Nanobody mutations against a HicB-like antitoxin domain

The target, a bacterial HicB-like antitoxin domain, mixes small apolar side chains with many acidic ones. The chemical problem for a binder is to cover apolar surface closely without burying a charge or a backbone group that has no partner.

Target sequence: MRYTIIIEHGPENFSAYAPDFPGCVAAANTERETLALMKEALEMHIEDMRERGEPIPQPSEIREVEVAA

Starting nanobody (VHH): QVQLQESGGGLVQAGGSLRLSCAAAGRTDDIGQMGWFRQAPGKEREFVGTMMWRFDKPYYADSVKGRFIISRDNAKNTVYLQMNSLKPEDTAVYYCAAAVQEPGDPRVYLYWGQGTQVTVSS

Predicted structure:
Amino acid sequence: MRYTIIIEHGPENFSAYAPDFPGCVAAANTERETLALMKEALEMHIEDMRERGEPIPQPSEIREVEVAA
Amino acid sequence: QVQLQESGGGLVQAGGSLRLSCAAAGRTDDIGQMGWFRQAPGKEREFVGTMMWRFDKPYYADSVKGRFIISRDNAKNTVYLQMNSLKPEDTAVYYCAAAVQEPGDPRVYLYWGQGTQVTVSS
Repeated sequence: MRYTIIIEHGPENFSAYAPDFPGCVAAANTERETLALMKEALEMHIEDMRERGEPIPQPSEIREVEVAA
Repeated sequence: QVQLQESGGGLVQAGGSLRLSCAAAGRTDDIGQMGWFRQAPGKEREFVGTMMWRFDKPYYADSVKGRFIISRDNAKNTVYLQMNSLKPEDTAVYYCAAAVQEPGDPRVYLYWGQGTQVTVSS
């Protein structure tokens, strides 16, 4: 199953979160490391939710809108 | 809203060991990860490793895997970095960092300590 990750780029690092899993976050110094860490964090979150009998959220839909800049 | 205090830096000979500590204070309920970065002279800051706070599960950069051990004290909001088999290449300022996502705010906030110097002599 595929979930959306939001990447935030800082001066010397990256951080990430998942909109469908509040509190599941990661930070590292490259995008690739940050995504790898997020994958691990999500898998652990999902496993913990299953063990506790919590429903796994369906992935949010992503839409884009054009705005005047 | 999170304050971080590192301790334990110093001078050590190659092959030796050193343990760093980082204590978190303030609004610590929403820490998702807490861990370590380092910056050697003339280099960019580099990720060392982190503790996935909810799961007591560490994750390490390849350069330190097998040599460094991250642990935590649940009661004290403290993360530790045990550095073993130290090499001159490990010489750096080590920074504690906490990634926090508060309820109602989707953004991740990074909080940083002031850094502690680790020097490994050959």

Numbering runs sequentially along each chain and follows no antibody scheme. All structures and binding effects here are computed, and only experiment could confirm them. Mutations are always in the binder, and each mutant is made from the baseline, the best design so far. The first baseline is the starting nanobody, which the model cannot place reliably on the target.

Mutant 1. Combining M52F, A99L and L110F yields a binder predicted to grip the target about as firmly as the baseline. The mutations add apolar bulk to CDR2 and CDR3, but the binding position remains uncertain, so no contact can be assigned to them. The baseline stays.

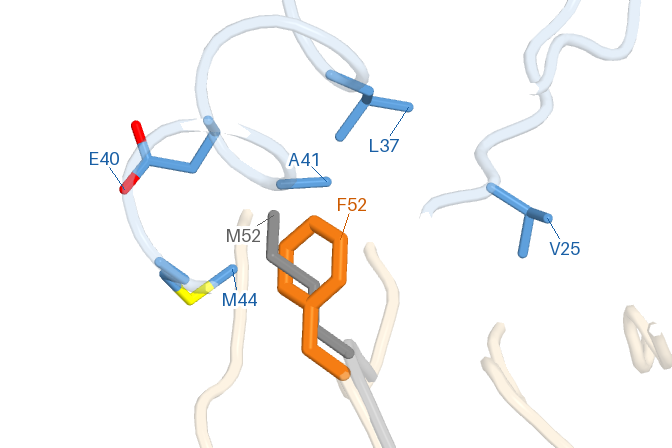
M52F near target L37, E40, A41 and M44, with the old side chain gray, the new one orange and target residues blue. Throughout, dashed lines are the polar contacts of just the one model drawn; the description keeps to bonds found in a majority of the models.

Mutant 2. Provided G32P, Q33E, Q101E and P106Y are present, the binder's hold is predicted to loosen. Two new carboxylates in CDR1 and CDR3 may be unwelcome near an acidic target, and the proline changes alter loop flexibility. Neither design has a dependable placement, so these explanations are guesses. The mutations are dropped.

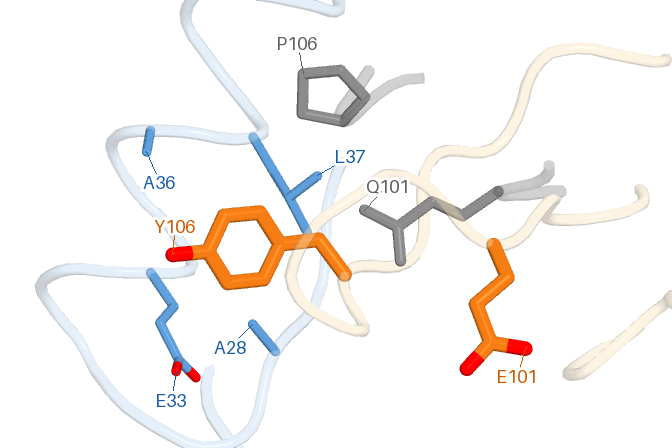
P106Y and Q101E, with the old binder laid onto the new pose and target A28, E33, A36 and L37 drawn.

Mutant 3. The modelled interaction between the target and the R54Y, F55W, V108L variant suffers. CDR2 trades a positive charge for more aromatic surface, and CDR3 gains a longer aliphatic side chain. The complex is still unresolved, leaving no contacts to explain the decline, and the starting sequence remains the baseline.

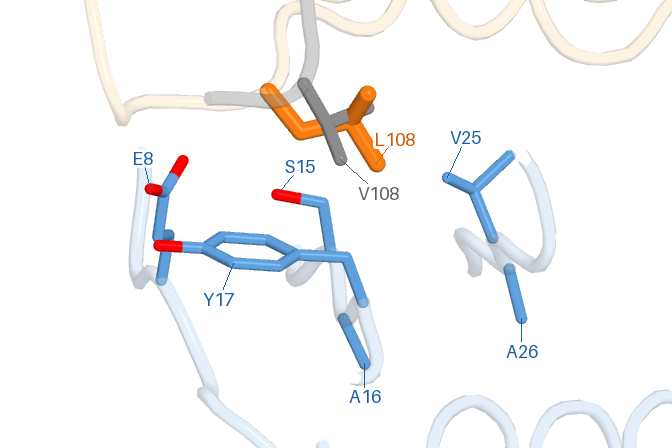
V108L with target E8, S15, Y17 and V25.

Mutant 4. Once M52F, D105R, R107G and L110F are in the sequence, predicted affinity is higher. A defined complex now appears. In CDR2, F52 lies against target helix residues E40, A41 and M44, while in CDR3, F110 covers target N13, A27 and A28. Flat phenyl rings plausibly suit these alanine-containing patches. G107 only grazes target E8 and Y17, and R105 has no lasting partner. Both phenylalanines were also in mutant 1, so they do not guarantee a gain, and credit belongs to the set. This becomes the baseline.

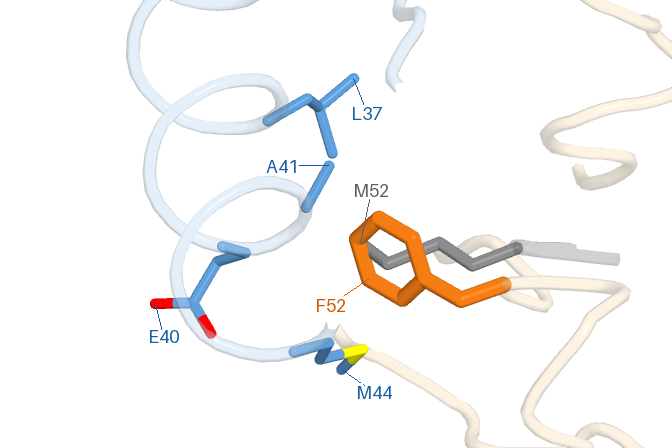
M52F with target L37, E40, A41 and M44.

Mutant 5. Introducing F52Y, A99Y, V108I and F110M yields a binder expected to grip less firmly than the baseline. Previously F52 and F110 covered their patches, A99 touched target A26, and V108 rested against target S15, Y17 and V25, with backbone hydrogen bonds to E8 and S15. Now the placement is uncertain again. Altering both phenyl rings may be responsible, but the four mutations cannot be separated, and none is kept.

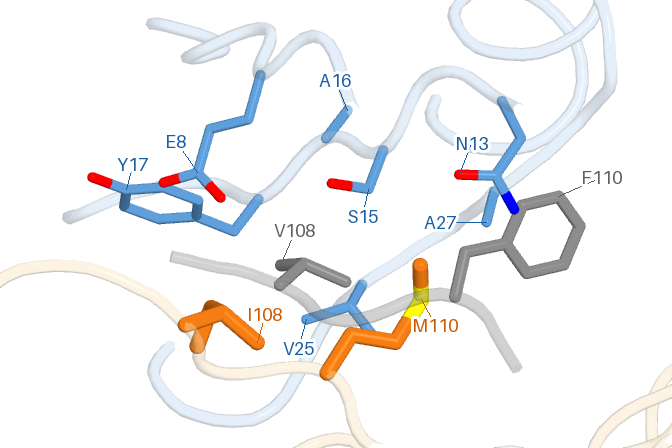
V108I and F110M with target N13, S15, Y17, V25 and A27.

Mutant 6. With K57R, A99L and V108G present, the modelled hold tightens. In CDR2, R57 keeps the lysine's contact with target M44 and adds a salt bridge to E47. In CDR3, L99 spans target strand residues V25, A26 and A27, where alanine reached only A26. G108 gives up the valine's packing and backbone hydrogen bonds, perhaps letting the loop settle differently. Binder R105 now forms a salt bridge with target E8. Binder Q33 moves its hydrogen bond from the target backbone at V25 to A27 and leaves A26, while Q101 loses its bond to target G23. All three mutations enter the baseline, their separate contributions unknown.

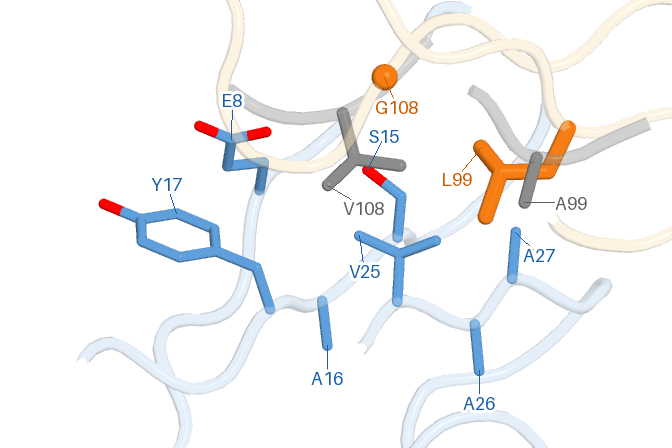
V108G and A99L with target S15, Y17, V25, A26 and A27.

Mutant 7. The computed interaction between the target and the F110W variant suffers badly. Tryptophan still meets target N13 and A27 but no longer A28, and binder R105 loses a hydrogen bond to the backbone of target H9. These modest losses hardly explain so large a drop. As the only mutation, the indole is responsible, possibly because it is too bulky to sit where the phenyl ring did. F110 stays.

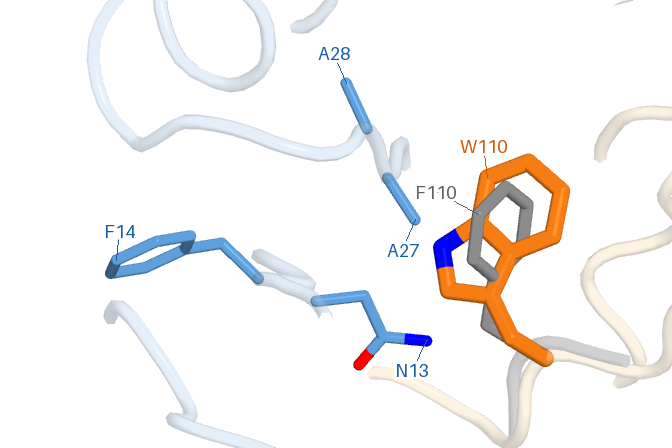
F110W with target N13, F14, A27 and A28.

Mutant 8. Once F55W, P106G and G107Y are in the sequence, predicted affinity is much lower. In the baseline, F55 lies along target M44, H45 and D48, P106 rests against target Y17, and the G107 backbone hydrogen-bonds to target E8. The mutant has no trustworthy binding position. Replacing Pro-Gly with Gly-Tyr could reshape CDR3, though the larger ring at 55 may also contribute. The baseline is unchanged.

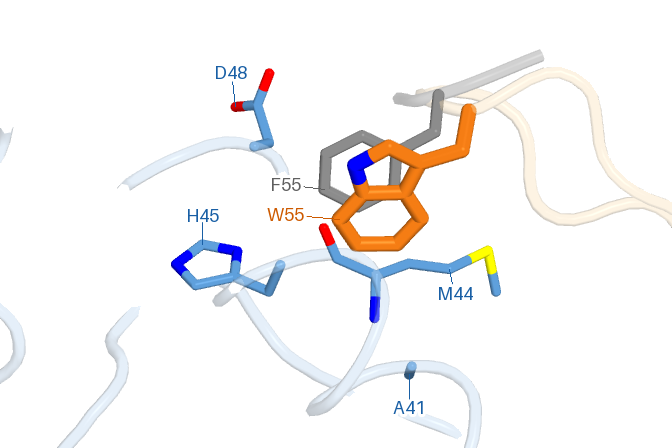
F55W with target A41, M44, H45 and D48.

Mutant 9. Together, L99I, Q101E, R105S and F110L yield a binder predicted to grip far less firmly. I99 covers the same residues as leucine, but E101 leaves target V25 and merely brushes G23. S105 loses the arginine's links to target E8 and H9, and L110 misses target A28. The bond from binder G107 to E8 also goes, and binder Q33 slips back to target V25 and A26. Removing a cation while adding an anion probably suits this acidic target poorly. The set is discarded.

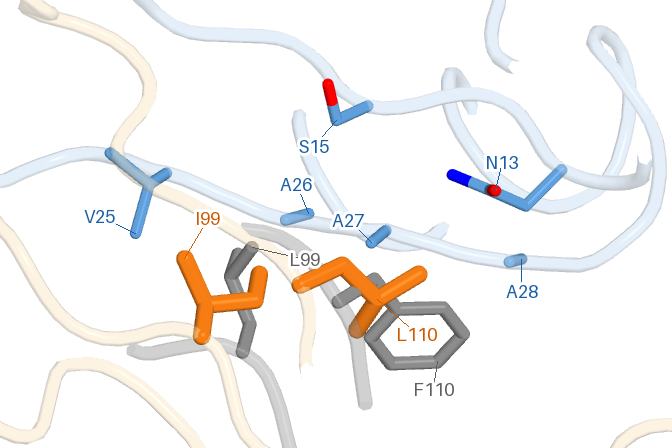
L99I and F110L with target N13, V25, A26, A27 and A28.

Mutant 10. Provided F52K, L99N and R105I are present, the hold is expected to loosen sharply. F52 had covered target L37, E40, A41 and M44, L99 the V25 to A27 stretch, and R105 had paired with E8. The model can no longer settle on a complex. The likely trouble is reversed chemistry, with polar groups facing apolar patches and a hydrocarbon replacing the partner of a carboxylate. Nothing carries forward.

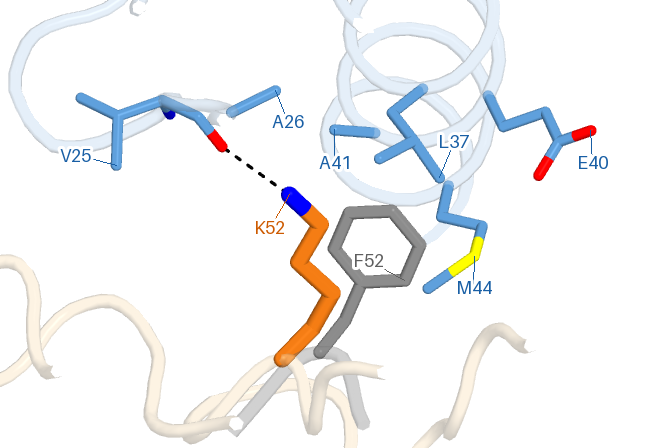
F52K with target L37, E40, A41 and M44.

Mutant 11. The predicted interaction with the Q33S, Q101Y, G107W variant suffers greatly. The baseline has Q33 bonded to the backbone of target A27, Q101 against target V25 and G107 bonded to target E8, whereas the mutant cannot be placed with confidence. Serine may be too short to reach the strand, and the two large rings may crowd CDR3. The baseline stands.

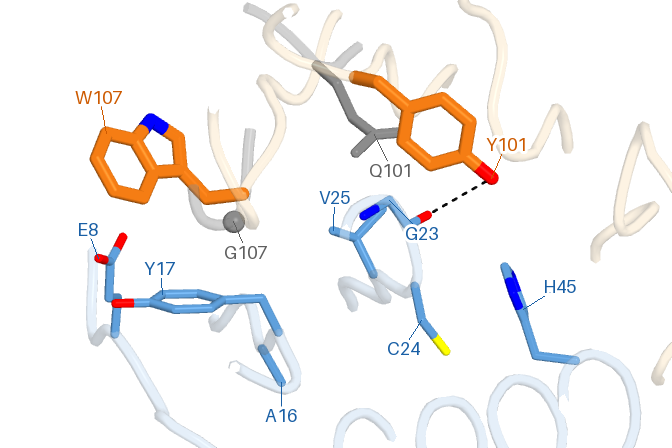
G107W and Q101Y with target E8, Y17, G23 and V25.

Mutant 12. Once G32A is in the sequence, computed affinity is higher. This CDR1 position only skims target V25, whether as glycine or alanine. The new contacts are in the binder's framework: the R45 backbone hydrogen-bonds to target N29, F47 meets target E33, and W112 bonds to the backbone of target E12. Alanine restricts backbone freedom, so it may steady CDR1 and help the whole domain seat, though the local contacts do not show this. G32A joins the baseline.

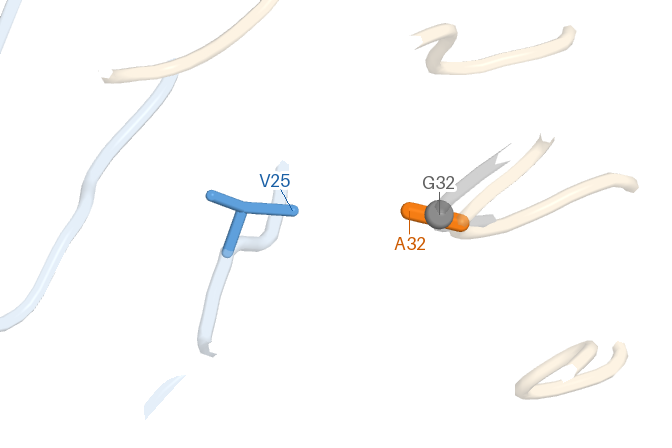
G32A with target V25.

Mutant 13. Adding F55W, G107T and F110V yields a binder modelled to grip much less firmly than the baseline. W55 touches the same helix residues as phenylalanine. T107 hydrogen-bonds to target E8 and S15 and lies against S15, A16 and Y17, but V110 retains only target N13. Binder R45 gains a bond to target N29, while R105 and W112 lose theirs to the target backbone. Uncovering A27 and A28 is a plausible cost, although no mutation is isolated. None is kept.

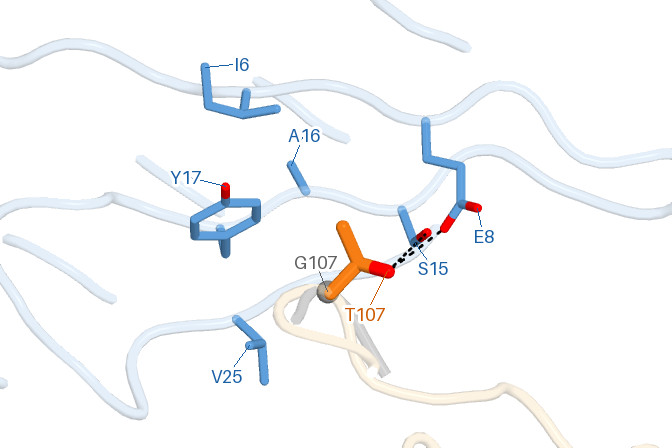
G107T with target E8, S15, A16 and Y17.

Mutant 14. With Q33M, L99W, Q101I and F110Y present, the predicted hold loosens greatly. M33 touches target A26 but cannot replace the glutamine's hydrogen bond to A27. W99 trades target A26 for S15, I101 adds G23 to V25, and Y110 loses A28. Binder R45 and R105 also lose their hydrogen bonds to target N29 and H9. Extra bulk appears to be a poor exchange for close fit and polar pairing, and the baseline stays.

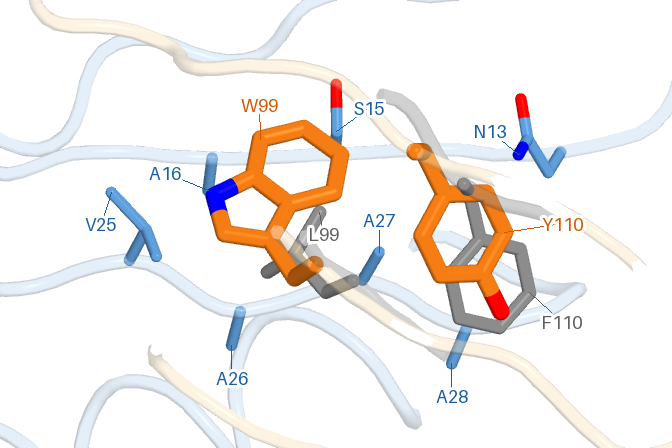
L99W and F110Y with target S15, V25, A26, A27 and A28.

Mutant 15. The modelled interaction between the target and the F55Y variant is essentially unaffected. Tyrosine keeps the ring against target M44, H45 and D48 and adds a hydrogen bond to H45, while binder F110 loses touch with target A28. The new bond may only repay the cost of taking the hydroxyl out of water. F55 is retained.

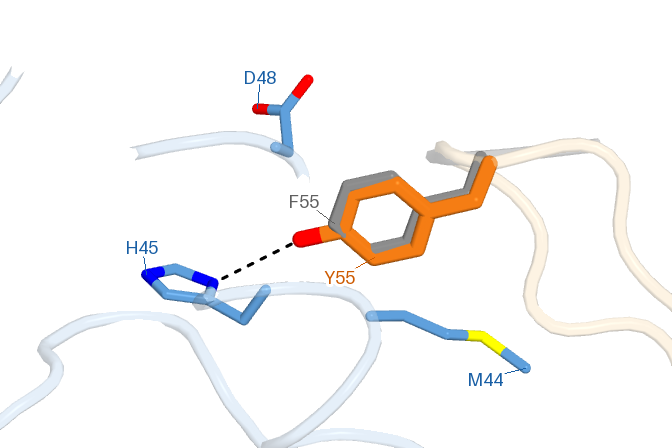
F55Y with target M44, H45 and D48.

Mutant 16. Once R57K, R105D, G107R and F110L are in the sequence, expected affinity is far lower. All four restore starting residues. K57 keeps target M44 but loses the salt bridge to E47, D105 makes no lasting contact, and L110 misses target A28. R107 takes over the salt bridge to target E8 and touches Y17, yet binder W112 leaves target E12 and N29, and Q33 shifts from A27 to V25. Pairing with E8 evidently cannot offset the other changes, and the set is dropped.

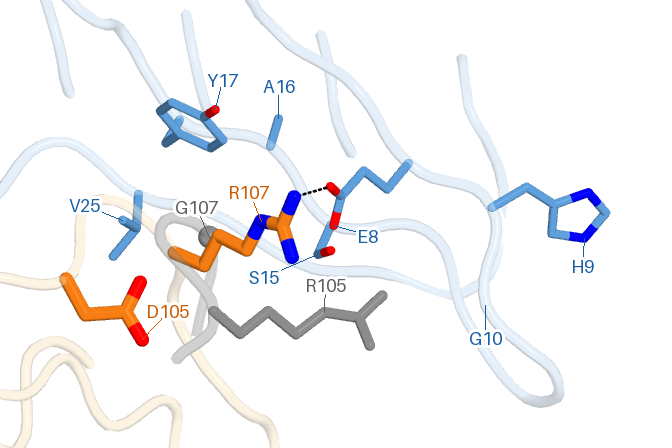
G107R and R105D with target E8, H9, S15 and Y17.

Mutant 17. G107H yields a binder predicted to grip about as firmly as the baseline. In place of the glycine's backbone bond to target E8, histidine bonds to the backbone of target I6 and lies against E8, S15, A16 and Y17. Binder Q101 regains its bond to target G23, but R105 loses its packing against E8 and its bond to H9, and F110 loses A28. Gains and losses seem to cancel, so this position can accept a side chain, and neither the H9 nor the A28 contact looks indispensable. G107 stays.

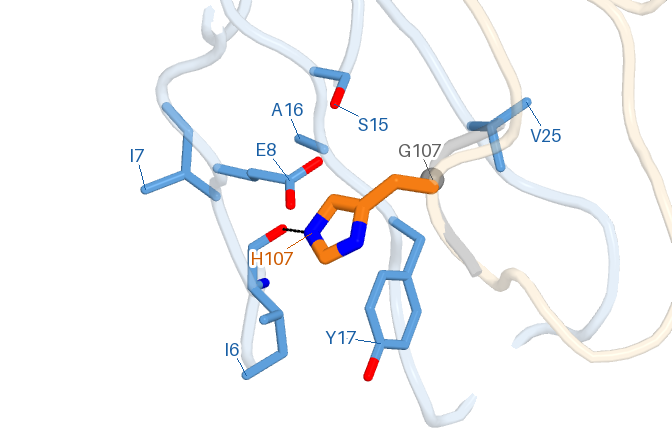
G107H with target I6, E8, S15, A16 and Y17.

Mutant 18. Provided T50I, F55S and G107E are present, the computed hold loosens markedly. In CDR2, I50 makes firmer contact with target L37 than threonine did, but S55 keeps only target M44, leaving H45 and D48. E107 lies against target S15 and Y17 with its carboxylate close to that of E8, and binder R105 loses its links to E8 and H9. Repulsion and the missing ring probably outweigh the contacts gained by binder F47, Q101 and W112. The mutations are discarded.

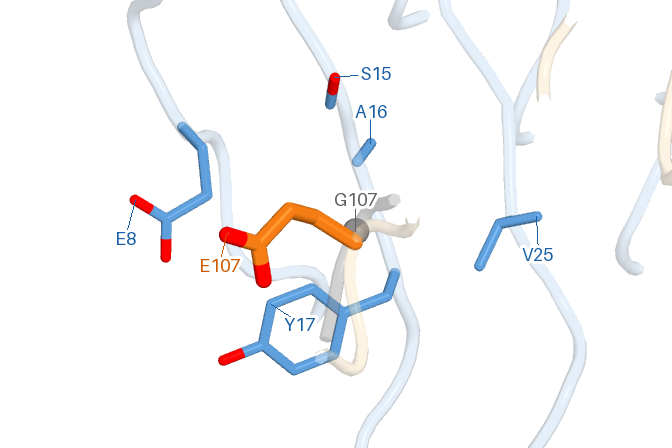
G107E with target E8, S15, A16 and Y17.

Mutant 19. The predicted interaction with the Y59K variant is practically unaffected. Like tyrosine, this CDR2 lysine lies along target L37 and E40, and it adds a salt bridge to E40, while binder T50 moves against L37. The ion pair may simply compensate for the lost aromatic surface. Y59 stays.

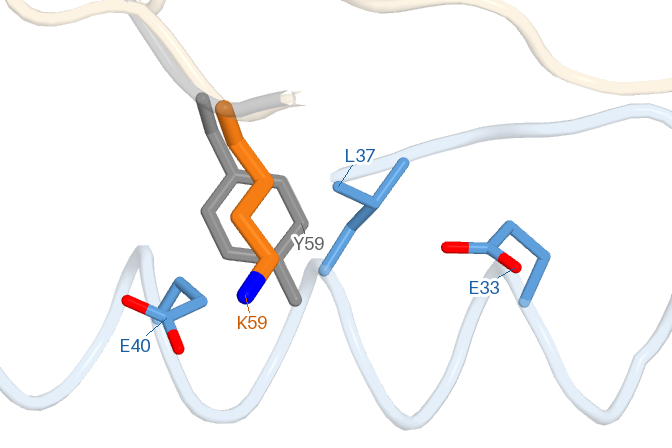
Y59K with target E33, L37 and E40.

The best design overall is mutant 12, carrying G32A, M52F, K57R, A99L, D105R, R107G, V108G and L110F. It is predicted to bind far better than the start, with a confidently modelled interface.

Final sequence: QVQLQESGGGLVQAGGSLRLSCAAAGRTDDIAQMGWFRQAPGKEREFVGTMFWRFDRPYYADSVKGRFIISRDNAKNTVYLQMNSLKPEDTAVYYCAALVQEPGRPGGYFYWGQGTQVTVSS

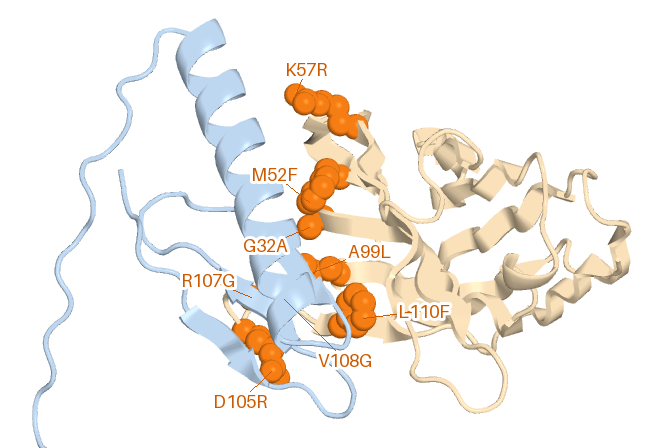
The whole final complex, with the target pale blue, the binder pale orange and side chains that differ from the start as orange spheres.

The predictions favor a binder that covers two adjoining surfaces with well-fitted apolar side chains. On the target helix, they favor F52 over L37, E40, A41 and M44, and phenylalanine or tyrosine at 55 over M44, H45 and D48. On the strands, they favor L99 across V25 to A27 and F110 over N13, A27 and A28, with binder Q33 hydrogen-bonded to the target backbone. Binder framework residues F37, R45, F47 and W112 extend the interface.

Around these patches, the favored design pairs arginines with target acids: R57 with E47, R105 with E8, and R54 with D48, although R54 also lies near the like charge of target R52. Alanine is preferred to glycine at binder position 32. Glycine serves at 107 and 108, with histidine tolerated at 107, and tyrosine or lysine serves at 59.

The clearest thing to avoid is tryptophan at 110. With less certainty, because they come from combined mutations, the predictions also disfavor other replacements of F110, charged or small polar residues at 52, 55 or 99, the largest rings at 107, and carboxylates near target E8. An extra hydrogen bond or salt bridge does not by itself raise predicted affinity.